# Mutating a minibinder against the sulfurtransferase complex subunit TusD

Target, TusD from Gammaproteobacteria: MKVLVIVNHAPWGGTLGLTALRLSRAMAADGLQLAAVFFREEGVYQCQPGRTSDAGTPDLATAWGELARECGVPLLLCSSASQRRLPSPPANDFREAGLAEVFELMEGCDRVVSF

Starting binder, 84 residues: SSSEEEEEDAAEFFASLEKIREKVKNFEGKDDEELEVDGRPVIAKKIAGQVITVIIMNKDASDATLMKVINKVAKEEAEEEADN

Modelled complex:
């Protein structure tokens, strides 16, 4: 089973970012293949350290990076959203990707899970 | 840029994704809701009061393992809410 994850929501204002992280970790732990995690719209803010709003909640950007390194999962930011919303190119484990590249990855997947 | 055909296919998929997100934003069901958008089967599921979607790209693949993982995470998040 090969899955592509889409994250549309910011790391604040709700729990979908944390849920997406937890589910991505659980899928990888159960032997599902993650083709990538694709962050679009406000989801591009997931790449910014220190943006988690709740005390006691792990820093989501750091946790995504751990998933990427431990499981070999690419972390992709929508290029247009990243350029509009972020002050500088992403650092660390995230990189920009265009919609055509991401769609090509999706064609090889069995499921797309959107948050 | 890649070929025009690939860019058009990508644009069509993400337009479909926006239709899916619009259709499910008012989802009030207790159980999973199955729907179809632009020929794609989709499952809407509620986790901790928020809706996620599963878009079926390969109809021959079984959902059993993916749904088991989704339900496990949903249960854990519900239990964390009850403990607070």
């Amino acid at each position: 089973m090969k899955v592509l994850v889409i994250v549309n929501h910011a790391p604040w204002g709700g729990t979908l970012g944390l849920t997406a992280l937890r589910l991505s970790r659980a899928m990888a732990a159960d032997g599902l293949q993650l083709a990538a995690v694709f962050f679009r719209e406000e989801g591009v803010y997931q790449c910014q350290p220190g943006r988690t709003s709740d005390a006691g909640t792990p820093d989501l950007a750091t946790a995504w990076g751990e998933l990427a390194r431990e499981c070999g999962v690419p972390l992709l930011l929508c290029s247009s959203a990243s350029q509009r919303r972020l002050p500088s190119p992403p650092a660390n484990d995230f990189r920009e990707a265009g919609l055509a590249e991401v769609f090509e990855l999706m064609e090889g997947c069995d499921r797309v899970v959107s948050f | 840029s890649s070929s025009e055909e690939e860019e058009e296919d990508a644009a069509e998929f993400f337009a479909s994704l926006e239709k899916i997100r619009e259709k499910v934003k008012n989802f009030e069901g207790k159980d999973d809701e199955e729907l179809e958008v632009d020929g794609r089967p989709v499952i809407a599921k509620k986790i901790a009061g928020q809706v996620i979607t599963v878009i079926i790209m390969n109809k021959d693949a079984s959902d059993a393992t993916l749904m088991k993982v989704i339900n496990k995470v949903a249960k854990e998040e519900a239990e964390e809410e009850a403990d607070n």

The site had three parts. The binder's first helix lay against target Leu99, Phe103, Met106 and Arg40. Its third strand paired with the target strand running from Arg111 to Phe115, and its second helix covered the target helix from Thr19 to Asp30.

All structures here were computed, and each change in binding came from how a structure prediction model rated that mutant's interface, not from measurement.

## The charged rim and the paired strand

With E6K+A61K, computed binding went up over the starting design. In the first helix, binder Glu6 had sat near the like charge of target Glu104, and lysine turned that into a salt bridge. In the loop after the third strand, Lys61 kept alanine's contacts and added a salt bridge to target Asp110. Either match to an acidic neighbor could have helped, and this mutant became the current lead.

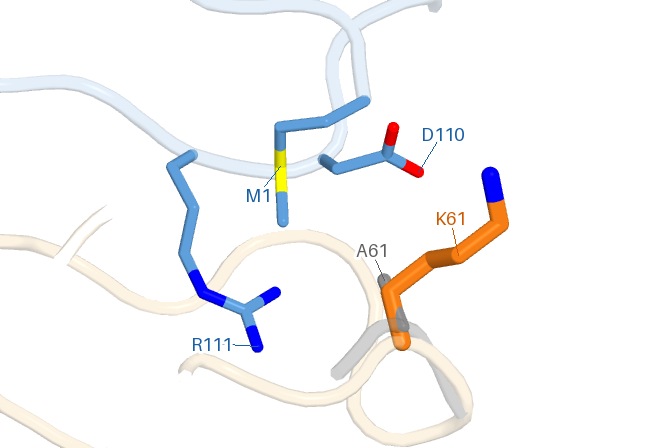
A61K beside target Asp110 and Arg111, with the old side chain in gray, the new one in orange and target residues in blue. In every panel, a dashed line is a polar contact in that particular model; the text follows the consensus of the predictions, so the two can differ.

Q50K+I52L+M57L left computed binding about level, so the lead stayed. On the binder strand, Lys50 added a hydrogen bond to target Thr19, and Leu52 rested on target Phe115 as isoleucine had. Leu57, in the loop, kept methionine's contacts and also reached target Cys109. Similar hydrophobic side chains seemed interchangeable at 52 and 57.

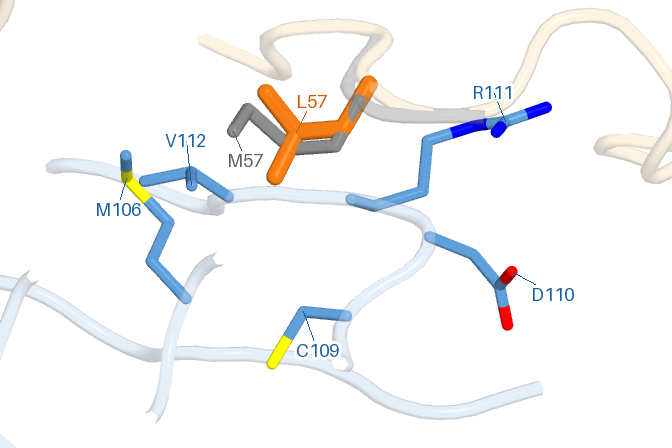
M57L among target Met106, Cys109, Asp110, Arg111 and Val112.

## The two helices and their surroundings

F13I+V69F underperformed in silico and was dropped. Binder Ile13 still touched target Phe103 and Met106, though with a smaller side chain. In the second helix, Phe69 extended to target Leu32, while binder Leu66 lost both Leu32 and Met27 and picked up Val113. The ring may have crowded its neighbor.

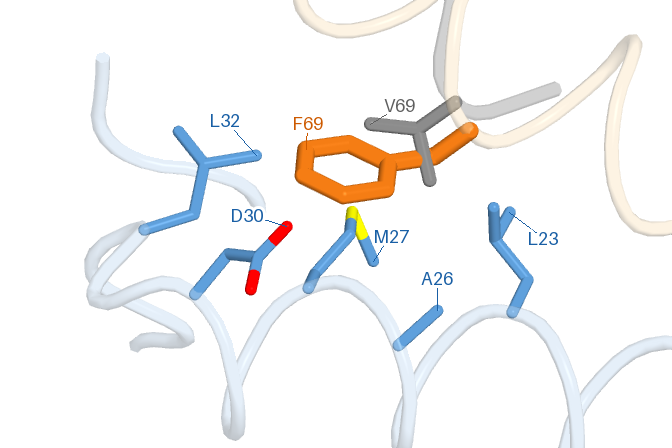
V69F near target Ala26, Met27, Asp30 and Leu32.

The modelled interface improved with V69T+K72R+E77M, all in the second helix. Threonine, about valine's size, kept the packing against target Ala26, Met27 and Asp30 and added a hydrogen bond to Asp30. Arg72 formed a salt bridge with the same aspartate, where lysine had made no steady contact. Met77 gave up glutamate's polar bonds to target Thr19 and Arg22 but still lay against both. Better pairing with Asp30 was a plausible cause, and all three mutations entered the current lead.

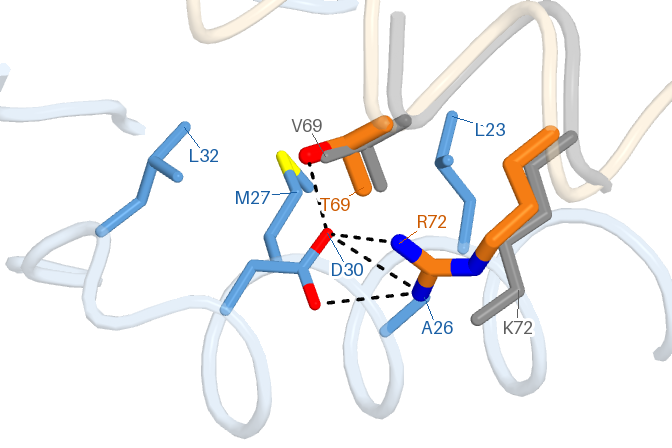
V69T and K72R near target Ala26, Met27 and Asp30.

A10L+V73L was expected to be a weaker binder and was not kept. Binder Leu10 met the same target residues as alanine, Leu99 and Phe103. Leu73 added target Arg22 to its contact with Leu23, while binder Met77 lost target Thr19. Larger side chains may have fitted these spots poorly, though the contacts did not settle it.

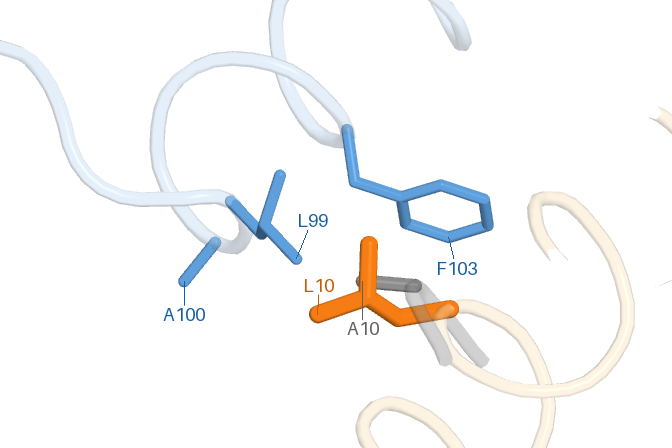
A10L facing target Leu99, Ala100 and Phe103.

D9K+A48G+Q50E performed much like the lead in silico and did not replace it. Binder Lys9 stayed on target Phe103 and removed a like-charge pairing with Glu107. Gly48, in a binder loop, only grazed target Thr15. Glu50 hydrogen-bonded to target Thr15 and Leu16, as glutamine had, but lost Thr19.

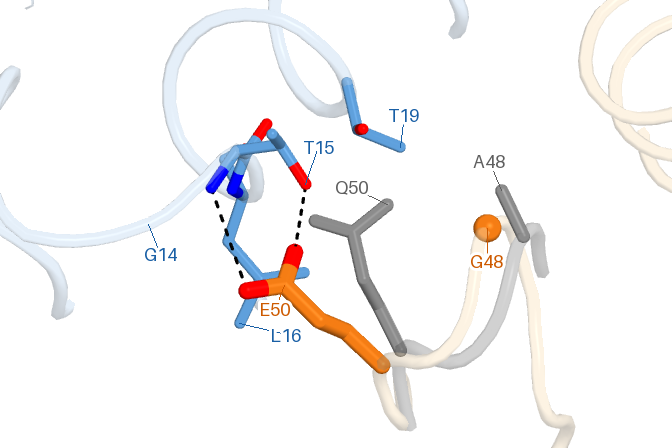
Q50E and A48G near target Gly14, Thr15, Leu16 and Thr19.

The calculation was also indifferent to L17F+R40K+D63E, and the lead held. In the first helix, Phe17 reached target Ile6 and Ser114 as well as Arg40, although binder Phe14 lost that arginine. The binder's own position 40, on its second strand, had hardly been engaged and now made no steady contact. Glu63, in the second helix, preserved aspartate's salt bridge to target Arg111.

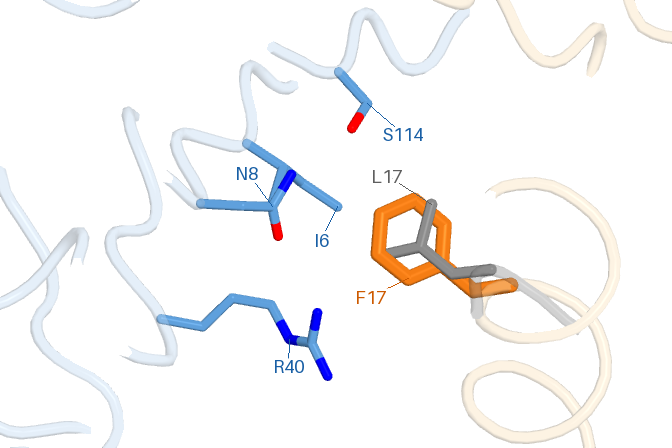
L17F near target Ile6, Arg40 and Ser114.

## Around target Arg40, Arg111 and Ser114

Computed binding fell sharply with E18Y+V54M+M77S, which was discarded. In the first helix, Tyr18 lost glutamate's salt bridge to target Arg40, and binder Leu17 lost its contact there too. Ser77 was too short to maintain methionine's packing on target Thr19 and Arg22. On the strand, Met54 touched target Arg111 as valine had, so the other two mutations looked more suspect.

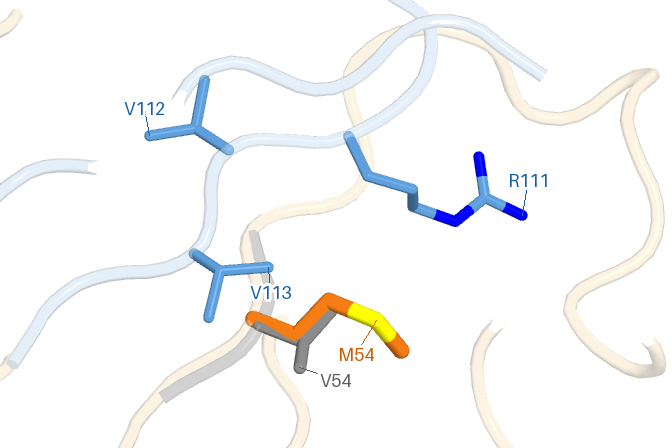
V54M beside target Arg111, Val112 and Val113.

I56W+L66W+V73I was strongly disfavored by the calculation and was set aside. Binder Leu66 had nestled against target Met27, Leu32 and Arg111, whereas tryptophan merely brushed Met1 and Leu32, suggesting that it did not fit. Trp56 stayed on target Arg111, and Ile73 added target Ala26 to Leu23.

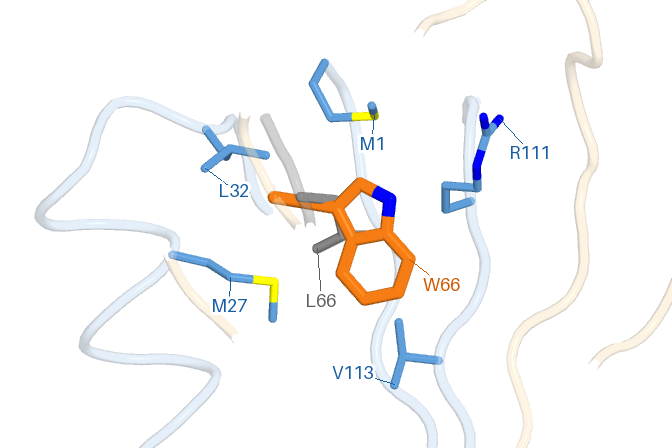
L66W near target Met1, Met27, Leu32 and Arg111.

D9K+T53F+D83A outperformed the current lead in silico and took its place. On the binder strand, Phe53 retained threonine's backbone hydrogen bond to target Ser114 and added packing against it, while neighboring Val54 gained target Val113. Lys9 again relieved the like charge near target Glu107, and position 83, at the end of the second helix, had no steady contact either way. Since D9K had already appeared in a neutral mutant, the ring was the likelier contributor, although it was never tested alone.

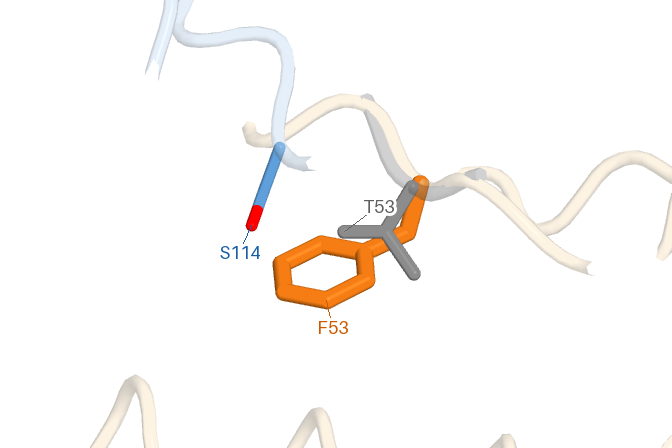
T53F beside target Ser114.

The modelled interface deteriorated badly with E18S+I55T, leaving the lead in place. Binder Ser18 could not form the salt bridge to target Arg40, and Leu17 lost target Ile6 and Arg40. Thr55 kept its backbone bond to target Val112 but lost isoleucine's packing there. Both replacements of Glu18 thus accompanied large drops, hinting that its charge mattered.

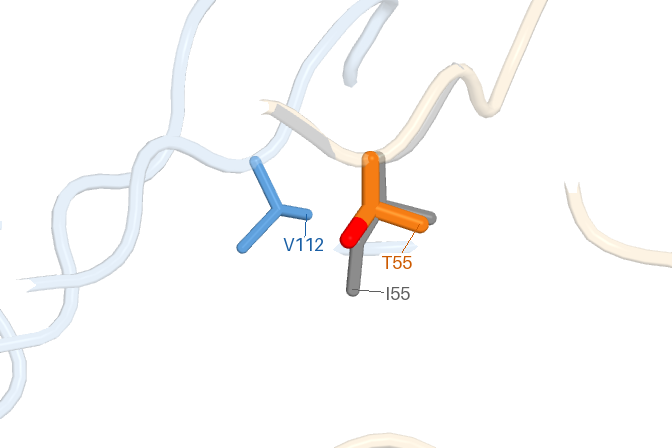
I55T opposite target Val112.

## The edges near target Thr15 and Leu32

A48G+D63N made no real difference to computed binding and was not adopted. Binder position 48 had no steady contact before or after. Asn63 replaced the salt bridge to target Arg111 with a hydrogen bond, so a charge there appeared dispensable.

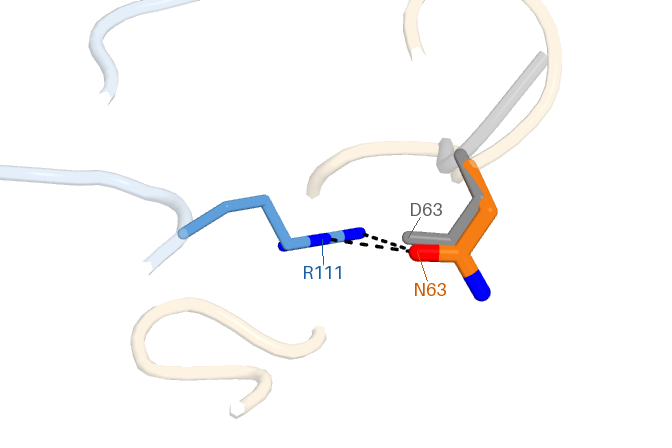
D63N next to target Arg111.

L17M+Q50E was predicted to bind about as well as the lead, which remained. Binder Met17 covered target Ile6 and Arg40 just as leucine had. Glu50 still hydrogen-bonded to target Thr15, and binder Ile47 and Ala48 gained contacts with target Thr19 and Thr15, respectively, to no evident benefit.

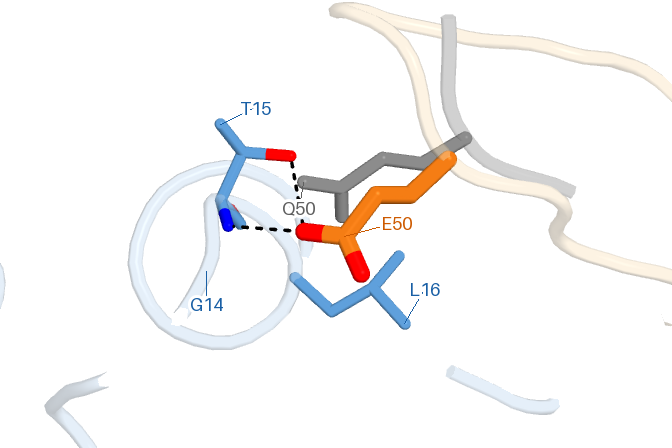
Q50E by target Gly14, Thr15 and Leu16.

L17M+Q50E+T65I also tied with the lead in silico and was not carried forward. Met17 behaved as before, and Glu50 bonded to the backbone of target Thr15. In the second helix, Thr65 had only skimmed target Met1, while isoleucine settled against Leu32. Comparison with the previous mutant suggested that this contact added little.

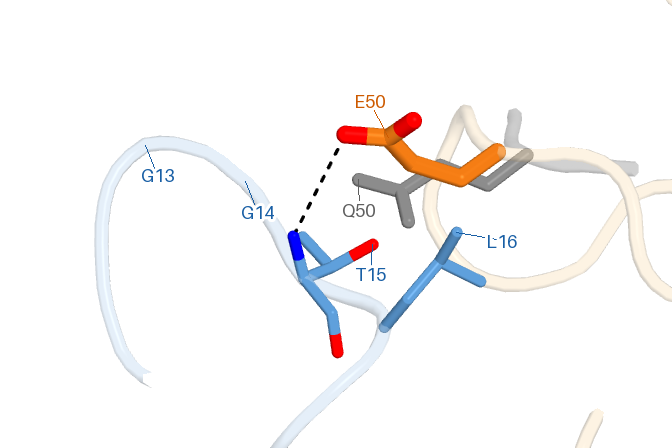
Q50E alongside target Gly13, Gly14, Thr15 and Leu16.

With K46V+T65I, the modelled interface was essentially unchanged, and the lead stood. Binder position 46, on the second strand, had no steady target contact as either residue. Ile65 again reached target Leu32 without a payoff.

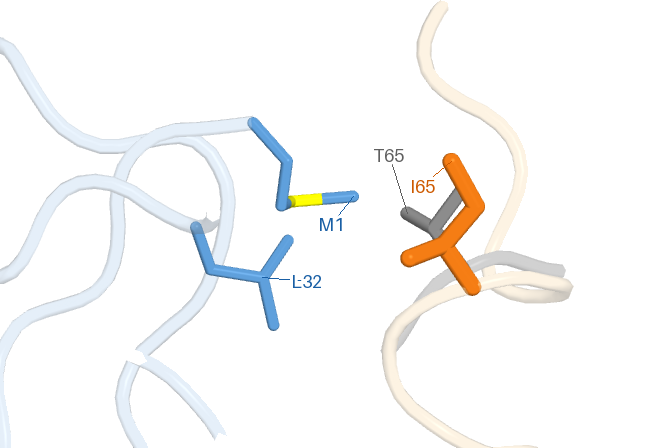
T65I near target Met1 and Leu32.

## Target Asp30 and the strand pairing

F53L+D63S+T69R was expected to be a much weaker binder and was dropped. Binder Leu53 lost the ring's packing on target Ser114. Arg69 made a salt bridge with target Asp30 and reached Leu23, but abandoned Ala26 and Met27. Like the phenylalanine result, this suggested that 69 suited a compact residue. Ser63 hydrogen-bonded to target Arg111, as the tolerated asparagine had, making it a less likely cause.

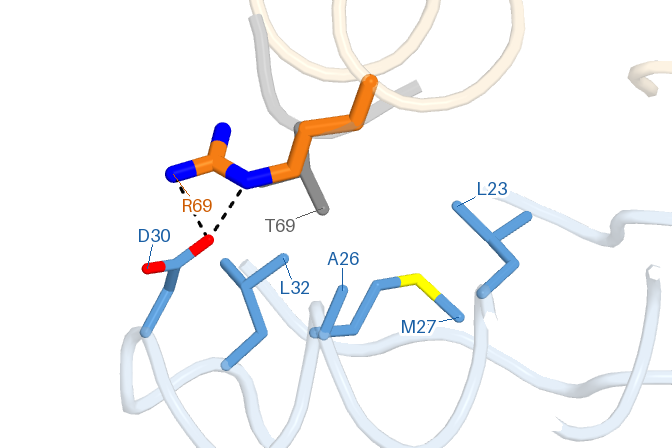
T69R near target Leu23, Ala26, Met27 and Asp30.

Computed binding went down with I55V+M57N+N58L, which was not kept. Binder Val55 still touched target Val112. Asn57 gained backbone-directed hydrogen bonds to target Met106 and Cys109 but lost methionine's packing on Asp110, Arg111 and Val112. Leu58 gained target Cys109 but gave up asparagine's side-chain bond to Asp110. Reversing the loop's hydrophobic and polar pattern may have been the cost.

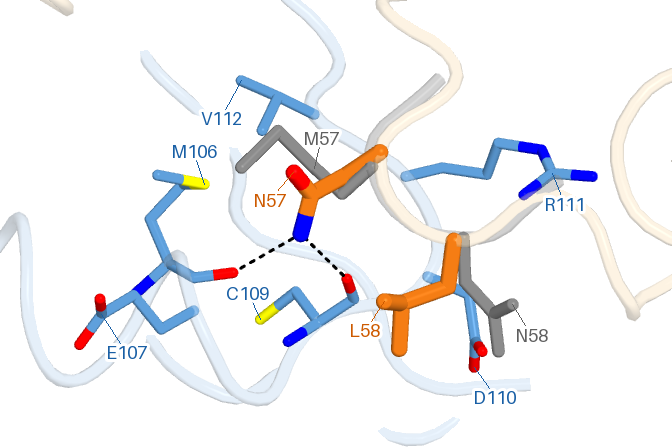
M57N and N58L near target Met106, Cys109, Asp110 and Val112.

## What TusD wanted from a binder

The best design carried E6K+D9K+T53F+A61K+V69T+K72R+E77M+D83A. It was predicted to bind far better than the start, with a confidently modelled interface.

Its sequence: SSSEEKEEKAAEFFASLEKIREKVKNFEGKDDEELEVDGRPVIAKKIAGQVIFVIIMNKDKSDATLMKTINRVAKEMAEEEAAN

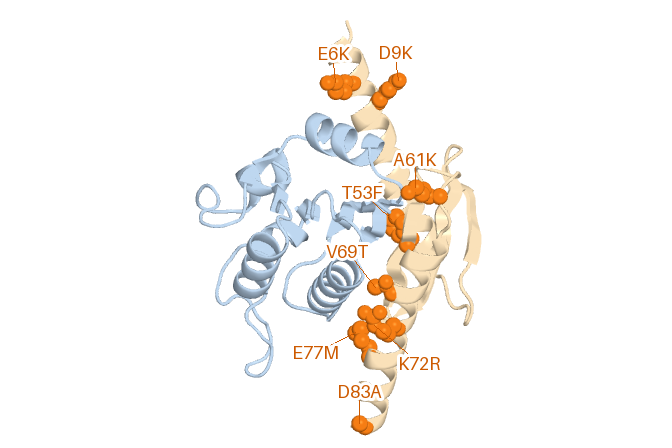
The final complex, with the target in pale blue, the binder in pale orange and the side chains that differ from the start as orange spheres.

The predictions favored a strand and loop paired to the target's backbone through binder positions 53, 55, 57 and 58, with an aromatic at 53, isoleucine at 55, methionine or leucine at 57 and asparagine at 58. In the first helix, they favored keeping Ala10, Phe13 and Phe14 on the hydrophobic patch of target Leu99, Phe103 and Met106, with Glu18 against target Arg40. In the second, they favored Leu66, Val73 and Met77 for packing, plus a compact Thr69 and Arg72 to engage target Asp30. Lysines at binder 6 and 61 suited target Glu104 and Asp110.

Binder positions 17, 50, 63 and 65 accepted some variation without predicted gain. The changes to avoid were extra bulk at 10, 66, 69 or 73, loss of the acid at 18, and polar residues at 55 or 57. Because the mutations always came in groups, these preferences for individual positions remained inferences.